# Mutating an antibody Fv against a RelE/StbE family toxin

The starting design is an antibody Fv set against a largely helical face of a RelE/StbE family addiction module toxin from Pseudomonadota.

Target: MLVIEWTVHALTDVDNIIDFIFDDNPNAAFEMDLLIHDSVQHLAALPYIGRKGRVENTREYVIHPNYLIIYEIALNHLRILSVLHVRKEYP

Starting design: VH: QVQLVQSGAEVKKPGSSVKVSCKASGYDFSIYYISWVRQAPGQGLEWMGRILLYRDLINYAQKFQGRVTITADKSTSTAYMELSSLRSEDTAVYYCARNKKFTYLSFAMDYWGQGTTVTVSS VL: QSVLTQPPSASGTPGQRVTISCSGSSSNIGFDYVNWYQQLPGTAPKLLIYDKNKRPRGVPDRFSGSKSGTSASLAISGLQSEDEADYYCAAGDIITFVGVFGGGIKLTVL

A model of the two together, with the target as the first chain:
């Protein structure tokens, strides 16, 4: 199991996604938050199940029809770089 | 409706500990932060820490690290704040408050308890 | 020695618009997570503005919030005698994930 490291950028992404949902549907916001965190735990156990990302040394993992996680694998860390809408351009 | 009811006033001697309770009602206790804020007489508000049960998250202000312990009991919907090694400067009103949202960067506290006066004197 | 800096007092007359300020750093006020509290004597604080410029239900629209860089402002238009209170700015710190407060500002309505 890799040690999970959240970047500030990724935490901000999560907060923005959750905040967008919360105003209309707090229960859906709660379920999305659980999905994101459960997905990160899953990645910490199986870090290579994501596909290679668009940026060198990054990977992508689709967690929801609309959202994916951008991450990298370091020595003993899983670093969460971004949580994005699947159709959003990046970097 | 959302309500936070705190335990009664306490008088303590220096070197002892105090444990203040905060009973919540009217919402799902486990999915919102409970924050603790204190206010010394004639002074401003001071953030102490918070707890979120469903993710087992607890954060403490550096000033209180090592002296404060925040816990919660889902079955009674009650949060607790214990402050140890009490000194006279710990004399204050201690508030619990619910955070409006459960996100990491949301610190807005929309519902507050009535406050618990803790007096530390010899 | 509050983390956020506020002037100790301000005053105004009924009907006036007053603006009270709060200064912080890039890790707190520099984000969009600035909150304001009103505290009447002998009572718990009341959330007045959250997330920079949002008002909870029941807060009149004569209260408004804004920020620029590491400074935030609370504006009160149409000042009323019941607005005489202490006002605190607050934010989260994005590096430490703890809450921080300003020292408070006493608003007197003359």

Numbering is sequential along each chain. Antibody residues are marked heavy or light; all others belong to the target.

CDR-H3 lies centrally, with heavy Phe102 against Ile18, Phe22 and Phe30, and its neighbours along the acidic Asp15 and Asp19. In CDR-H2, heavy Tyr54 and heavy Arg55 reach Asp33, while the light chain covers Val8 and Leu11.

All structures and outcomes here are computed predictions, not measurements. Each variant is built on and compared with the template, the best design so far.

## 1. Heavy Leu57Asp, heavy Tyr104Arg, light Tyr33Lys

Heavy Tyr104 touches Leu11 and hydrogen-bonds to His37 and, through its backbone, Asp15. Light Tyr33 grazes Asp15 and Asn16; heavy Leu57 has no lasting contact.

The variant ranks higher and becomes the template. Light Lys33 forms a salt bridge with Asp19, while heavy Arg104 only brushes the tyrosine's partners and heavy Asp57 stays free. Positive charge probably suits this acidic surface, though no mutation is isolated.

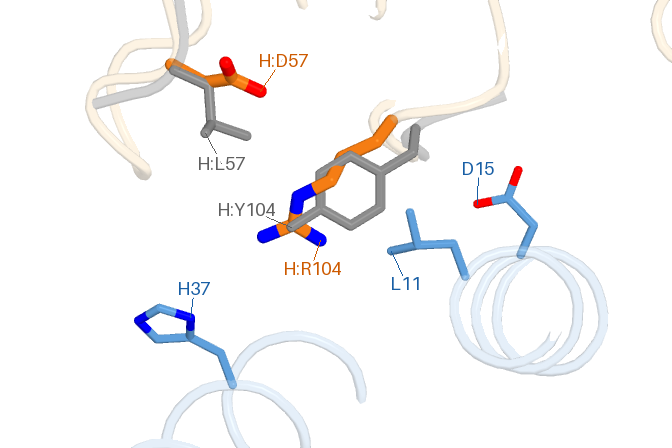
Heavy Tyr104Arg and heavy Leu57Asp with Leu11, Asp15 and His37, showing old side chains in gray, new ones in orange and target residues in blue. These views use one predicted model apiece and draw its polar contacts as dashes; the discussion ignores those that don't recur across predictions.

## 2. Heavy Asp28Thr, heavy Tyr32His, heavy Thr103Lys

Heavy Thr103 hydrogen-bonds to Asp15 and rests against Ile18. In CDR-H1, heavy Tyr32 skims Phe22 and heavy Asp28 has no partner.

This combination underperforms badly in silico. Heavy Lys103 pairs with Asp19 but gives up the hydrogen bond and Ile18, and light Lys33 loses its bridge. The lysines may compete for the same carboxylate.

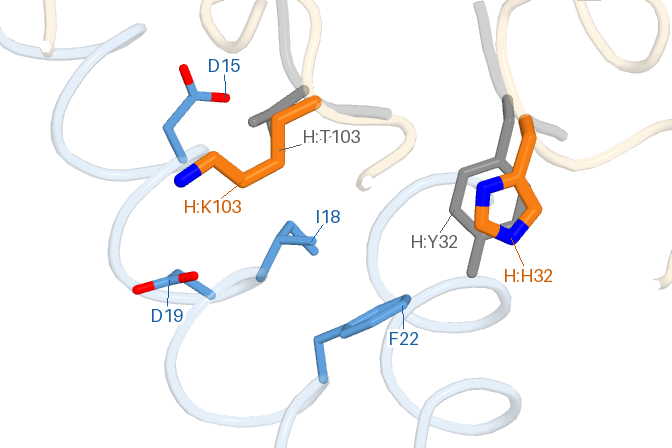
Heavy Thr103Lys and heavy Tyr32His with Asp15, Ile18, Asp19 and Phe22.

## 3. Heavy Tyr32His, light Ile94Val

Heavy Tyr32 lies at the edge of Phe22, and light Ile94 in CDR-L3 covers Val8.

The ranking is essentially unchanged, so the template stays. Light Val94 still reaches Val8, and heavy His32 makes no lasting contact. Both changes appear tolerable here.

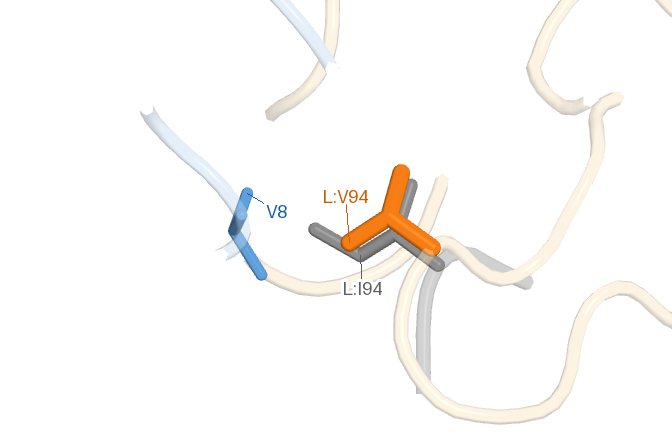
Light Ile94Val with Val8.

## 4. Heavy Thr103Tyr, heavy Leu105His

Both original residues meet Asp15, with heavy Thr103 also touching Ile18 and heavy Leu105 touching Leu11.

The pair is predicted to destabilize the complex. Heavy His105 hydrogen-bonds to Asp15, but the antibody shifts, separating heavy Tyr54 from Asp33 and Leu34, and light Lys33 from Asp19. Accommodating the rings may cost these outlying contacts.

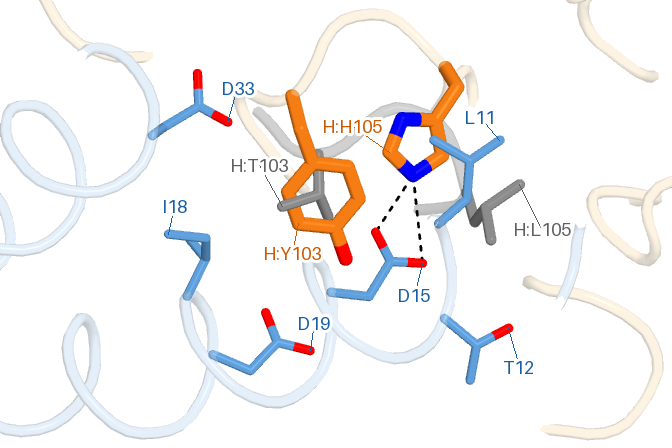
Heavy Thr103Tyr and heavy Leu105His with Leu11, Asp15 and Ile18.

## 5. Heavy Arg55Asn, light Ile94Tyr

Heavy Arg55 forms a salt bridge with Asp33, while light Ile94 sits against Val8.

These mutations are expected to hurt. Short, neutral heavy Asn55 loses the bridge, and light Tyr94 only grazes Val8. Either loss could be responsible.

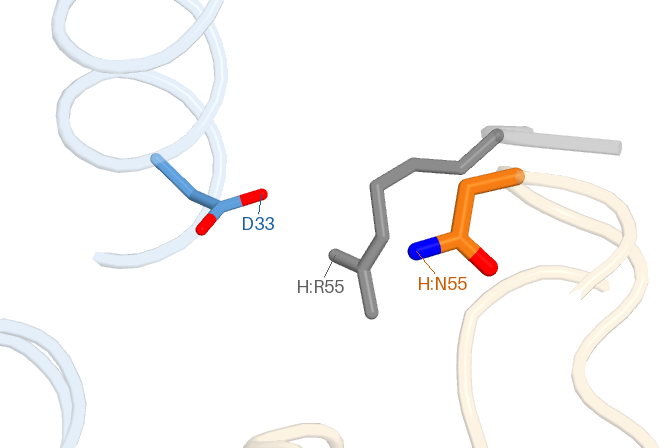
Heavy Arg55Asn with Asp33.

## 6. Heavy Tyr54Gly, heavy Thr103Asp

Heavy Tyr54 lies against Phe30 and Leu34 and hydrogen-bonds to Asp33. Heavy Thr103 engages Asp15 and Ile18.

The variant ranks about level and is not kept. Heavy Gly54 hardly reaches Phe30, and heavy Asp103 puts negative charge beside Asp15. New contacts, from heavy Ile31 to Pro26 and Asn27 and from heavy Leu52 to Phe30, may compensate, but do not clearly explain the tie.

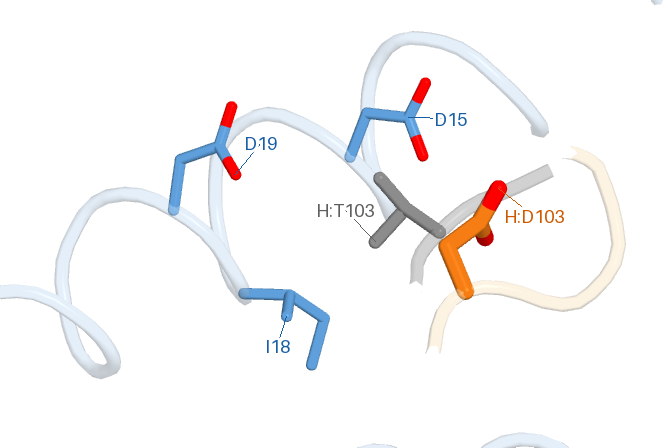
Heavy Thr103Asp with Asp15, Ile18 and Asp19.

## 7. Heavy Phe102Arg, heavy Thr103Val

Heavy Phe102 nestles among Ile18, Phe22, Ala29, Phe30 and Asp33, beside the hydrogen bond from heavy Thr103 to Asp15.

The result ranks far lower. In a shifted pose, heavy Arg102 bonds to the Pro26 backbone but leaves Ile18, and heavy Val103 has no hydroxyl for Asp15. Placing charge in a mostly hydrophobic patch is a likely cost.

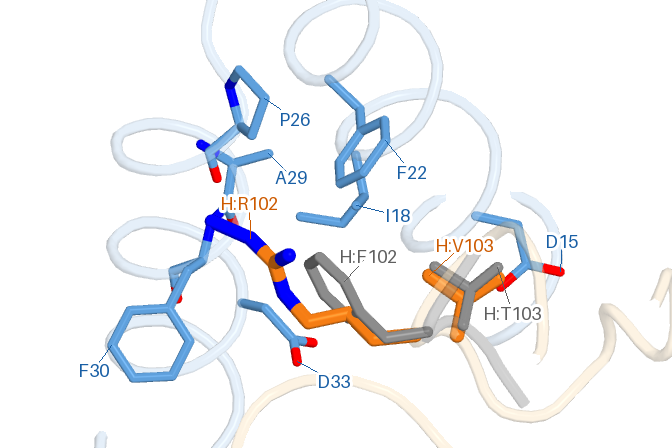
Heavy Phe102Arg and heavy Thr103Val with Asp15, Ile18, Phe22, Pro26 and Phe30.

## 8. Heavy Arg55Thr, heavy Leu105Phe

Heavy Arg55 pairs with Asp33, and heavy Leu105 spans Leu11 and Asp15.

In silico, the variant underperforms. Heavy Phe105 retains only Leu11, while Asp33 loses both its salt bridge and its hydrogen bond from heavy Tyr54. Stripping partners from this aspartate plausibly contributes.

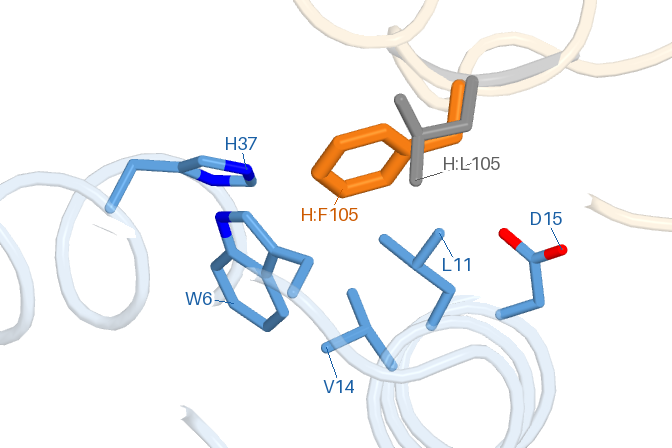
Heavy Leu105Phe with Trp6, Leu11 and Asp15, the old binder overlaid on the new pose.

## 9. Heavy Ile31Phe, heavy Phe102Val

Heavy Ile31 touches Phe30, bordering the patch that heavy Phe102 fills between Ile18, Phe22 and Phe30.

The exchange is predicted to stabilize the complex and becomes the template. Heavy Phe31 spreads over Phe22, Pro26 and Phe30, and heavy Val102 keeps Phe22 and Phe30. Heavy Arg104 gains a salt bridge to Asp33 and a backbone hydrogen bond to Asp15, although heavy Tyr54 and light Lys33 lose contacts. Moving bulk out of CDR-H3 may let that loop settle better.

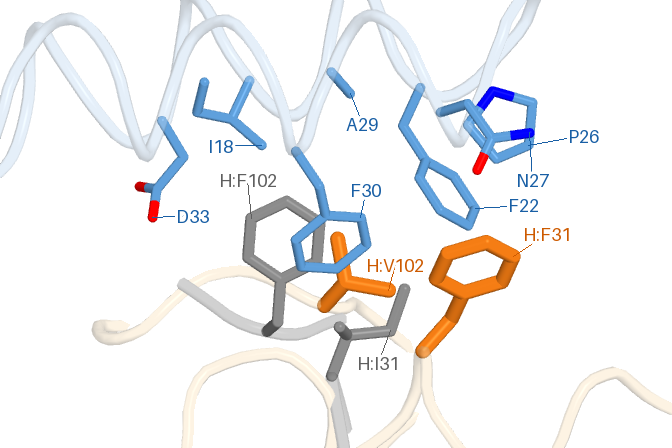
Heavy Phe102Val and heavy Ile31Phe with Ile18, Phe22, Pro26 and Phe30.

## 10. Heavy Tyr32Leu, heavy Lys101Arg, light Phe97Leu

Heavy Tyr32 now leans on Phe22, heavy Lys101 pairs with Asp19, and light Phe97 contacts Leu11.

This set ranks lower. Heavy Arg101 bridges Asp19 and Asp23 and light Leu97 keeps Leu11, but the pose moves: heavy Leu32 disengages and heavy Phe31 leaves Phe22 and Pro26. Lost aromatic packing may outweigh the added salt bridge.

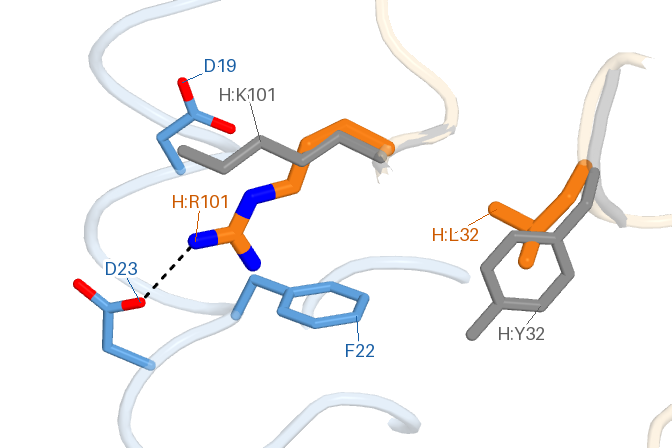
Heavy Lys101Arg and heavy Tyr32Leu with Asp19, Phe22 and Asp23, the old binder overlaid on the new pose.

## 11. Heavy Val102Pro, heavy Arg104Pro

Heavy Val102 touches Phe22 and Phe30. Heavy Arg104 holds Asp33 by its side chain and Asp15 by its backbone.

Together, the prolines are expected to hurt. The antibody shifts, with heavy Pro102 meeting Phe30 and Asp33 and heavy Pro104 only skimming Leu11. Heavy Leu105 also loses its backbone bond to Asp15. Proline lacks both charge and an amide hydrogen, which probably matters at heavy 104.

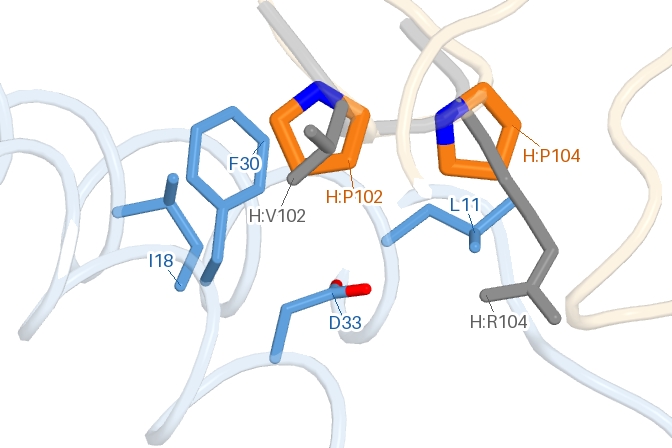
Heavy Val102Pro and heavy Arg104Pro with Leu11, Ile18, Phe30 and Asp33, the old binder overlaid on the new pose.

## 12. Heavy Phe31His, light Ile94Leu, light Phe97Val

Heavy Phe31 covers Phe22, Pro26 and Phe30; light Ile94 meets Val8, and light Phe97 meets Leu11.

The variant underperforms in silico. Light Leu94 keeps Val8, but heavy His31 retains only Phe30 and light Val97 falls short of Leu11. Thinner hydrophobic coverage at both ends of the site is a likely cause.

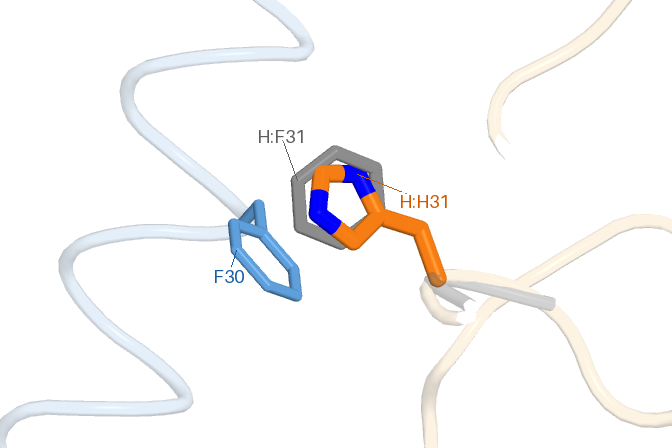
Heavy Phe31His with Phe30, the old binder overlaid on the new pose.

## 13. Heavy Asp28Thr, heavy Arg104Tyr

Heavy Asp28 has no regular partner, whereas heavy Arg104 engages Asp15 and Asp33.

A large destabilization is predicted. Heavy Tyr104 keeps the backbone bond and touches Leu11 and Val14, but cannot form the Asp33 salt bridge. That suggests charge matters here. However, heavy Asp28Thr also appears in variant 2, so an indirect penalty from it remains possible.

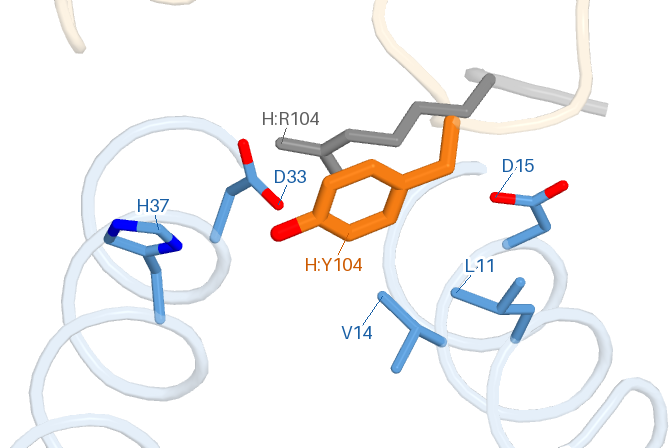
Heavy Arg104Tyr with Leu11, Val14, Asp15 and Asp33.

## 14. Heavy Tyr54Phe, heavy Val102Trp, heavy Leu105His

Heavy Tyr54 and heavy Val102 share Phe30, the valine also touching Phe22. Heavy Leu105 lies along Leu11 and Asp15.

This variant ranks far lower. Its placement on the target is too uncertain to assign contacts. Tryptophan may overcrowd the patch beside heavy Phe31, but that is conjecture.

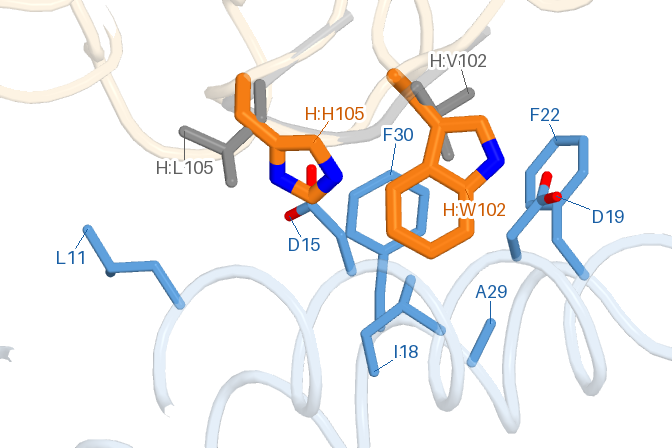
Heavy Leu105His and heavy Val102Trp with Leu11, Asp15, Phe22 and Phe30, the variant overlaid on the template's pose.

## 15. Heavy Thr103Arg, heavy Leu105His

Heavy Thr103 touches Asp15, Ile18 and Asp19. Heavy Leu105 covers Leu11 and bonds to Asp15 through its backbone.

The mutations are predicted to destabilize the complex. Heavy Arg103 bridges Asp15 and Asp33 and heavy His105 hydrogen-bonds to Asp15, but heavy Arg104 loses its bonds to these aspartates and light Ile94 leaves Val8. The new interactions seem to displace existing ones.

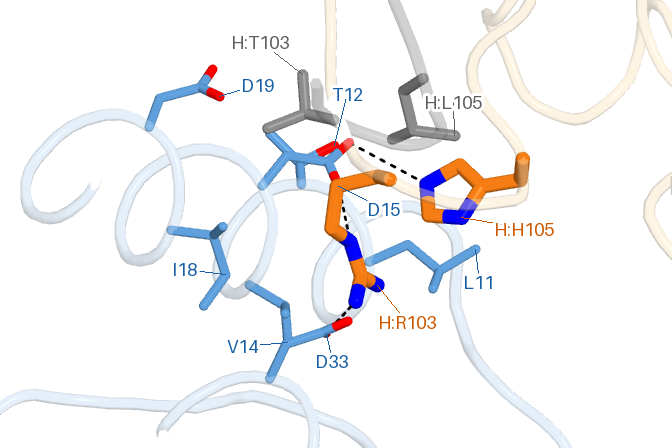
Heavy Thr103Arg and heavy Leu105His with Leu11, Asp15, Ile18 and Asp33.

## 16. Heavy Arg55Asn, heavy Leu105Ala

In this template, heavy Arg55 only brushes Phe30 and Asp33, while heavy Leu105 rests on Leu11 and Asp15.

Shortening both is expected to hurt. Neither replacement holds a contact, and heavy Arg104 loses its backbone bond to Asp15. Light Phe31 gains Trp6, Thr7 and Leu11, apparently too little to compensate.

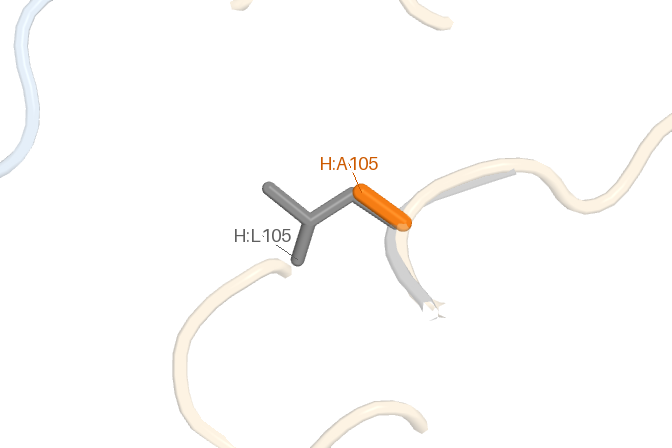
Heavy Leu105Ala, the old binder overlaid on the new pose, with no target residue near enough to draw.

## 17. Heavy Val102Pro, light Phe97Ile

Heavy Val102 sits against Phe22 and Phe30, and light Phe97 against Leu11.

The variant outperforms the template in silico and replaces it. In a shifted pose, heavy Pro102 contacts Ile18, Phe30 and Asp33, heavy Tyr32 reaches Phe30, and heavy Tyr54 regains Asp33 and Leu34. Heavy Phe31 loses its contacts, and light Ile97 only grazes Leu11. Proline may set a favorable loop shape, though its effect is not isolated. The contrast with variant 11 points to heavy Arg104Pro as the likelier problem there.

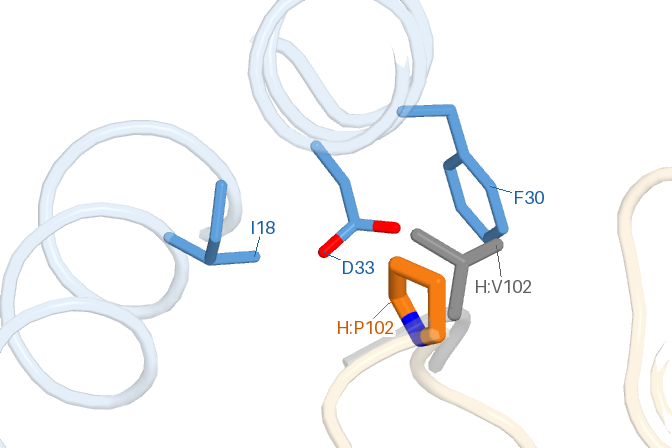
Heavy Val102Pro with Ile18, Phe30 and Asp33, the old binder overlaid on the new pose.

## 18. Heavy Lys101Pro, heavy Leu105Tyr

Heavy Lys101 pairs with Asp19 and lies along Phe22. Heavy Leu105 touches Leu11, Thr12 and Asp15.

The pair ranks much lower. Heavy Pro101 keeps Phe22 but forfeits the salt bridge, and heavy Tyr105 keeps Leu11 while bonding to His37. The antibody moves, restoring the contacts of heavy Phe31 but breaking those of heavy Tyr32 and heavy Tyr54. Lost charge and added bulk may both contribute.

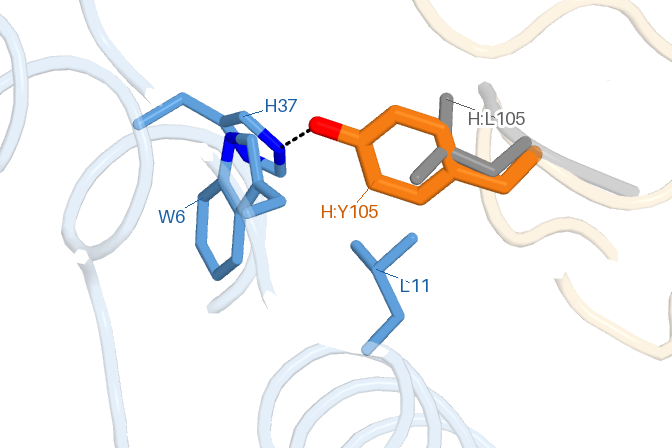
Heavy Leu105Tyr with Trp6, Leu11 and His37, the old binder overlaid on the new pose.

## The resulting design and what the target wants

Variant 17 is the overall best and ranks far above the start. It carries heavy Ile31Phe, heavy Leu57Asp, heavy Phe102Pro, heavy Tyr104Arg, light Tyr33Lys and light Phe97Ile.

Final design: VH: QVQLVQSGAEVKKPGSSVKVSCKASGYDFSFYYISWVRQAPGQGLEWMGRILLYRDDINYAQKFQGRVTITADKSTSTAYMELSSLRSEDTAVYYCARNKKPTRLSFAMDYWGQGTTVTVSS VL: QSVLTQPPSASGTPGQRVTISCSGSSSNIGFDKVNWYQQLPGTAPKLLIYDKNKRPRGVPDRFSGSKSGTSASLAISGLQSEDEADYYCAAGDIITIVGVFGGGIKLTVL

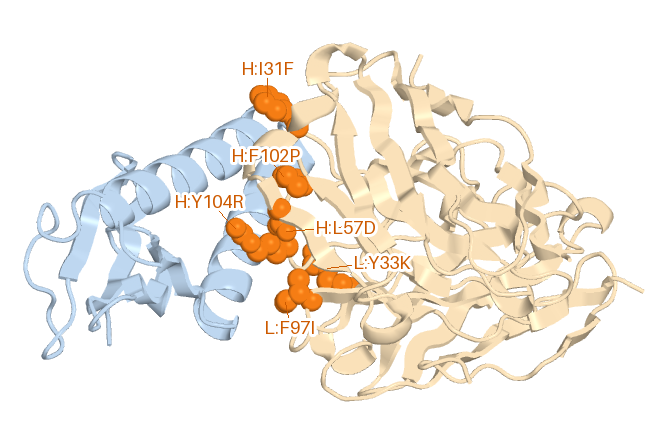
The final complex, with the target pale blue, the binder pale orange and side chains that differ from the start as orange spheres.

The predictions favor positive charges facing the target's aspartates: heavy Lys101 at Asp19, light Lys33 at Asp15 and Asp19, light Lys54 at Asp23, and heavy Arg55 at Asp33. Arginine also appears preferred at heavy 104, although in the final pose it lies against Trp6 and Leu11 without a salt bridge.

For the hydrophobic patch of Ile18, Phe22 and Phe30, they favor a compact nonpolar residue at heavy 102, with aromatics nearby in CDR-H1. Along Leu11 and Asp15, they favor small, polar threonine at heavy 103 and leucine at heavy 105; every variant replacing that leucine ranks lower.

Because the mutations come in groups, these individual preferences are inferences. The predictions argue against charge at heavy 102, bulk at heavy 103, proline at heavy 101 or heavy 104, short neutral residues at heavy 55, and new salt bridges that displace existing contacts.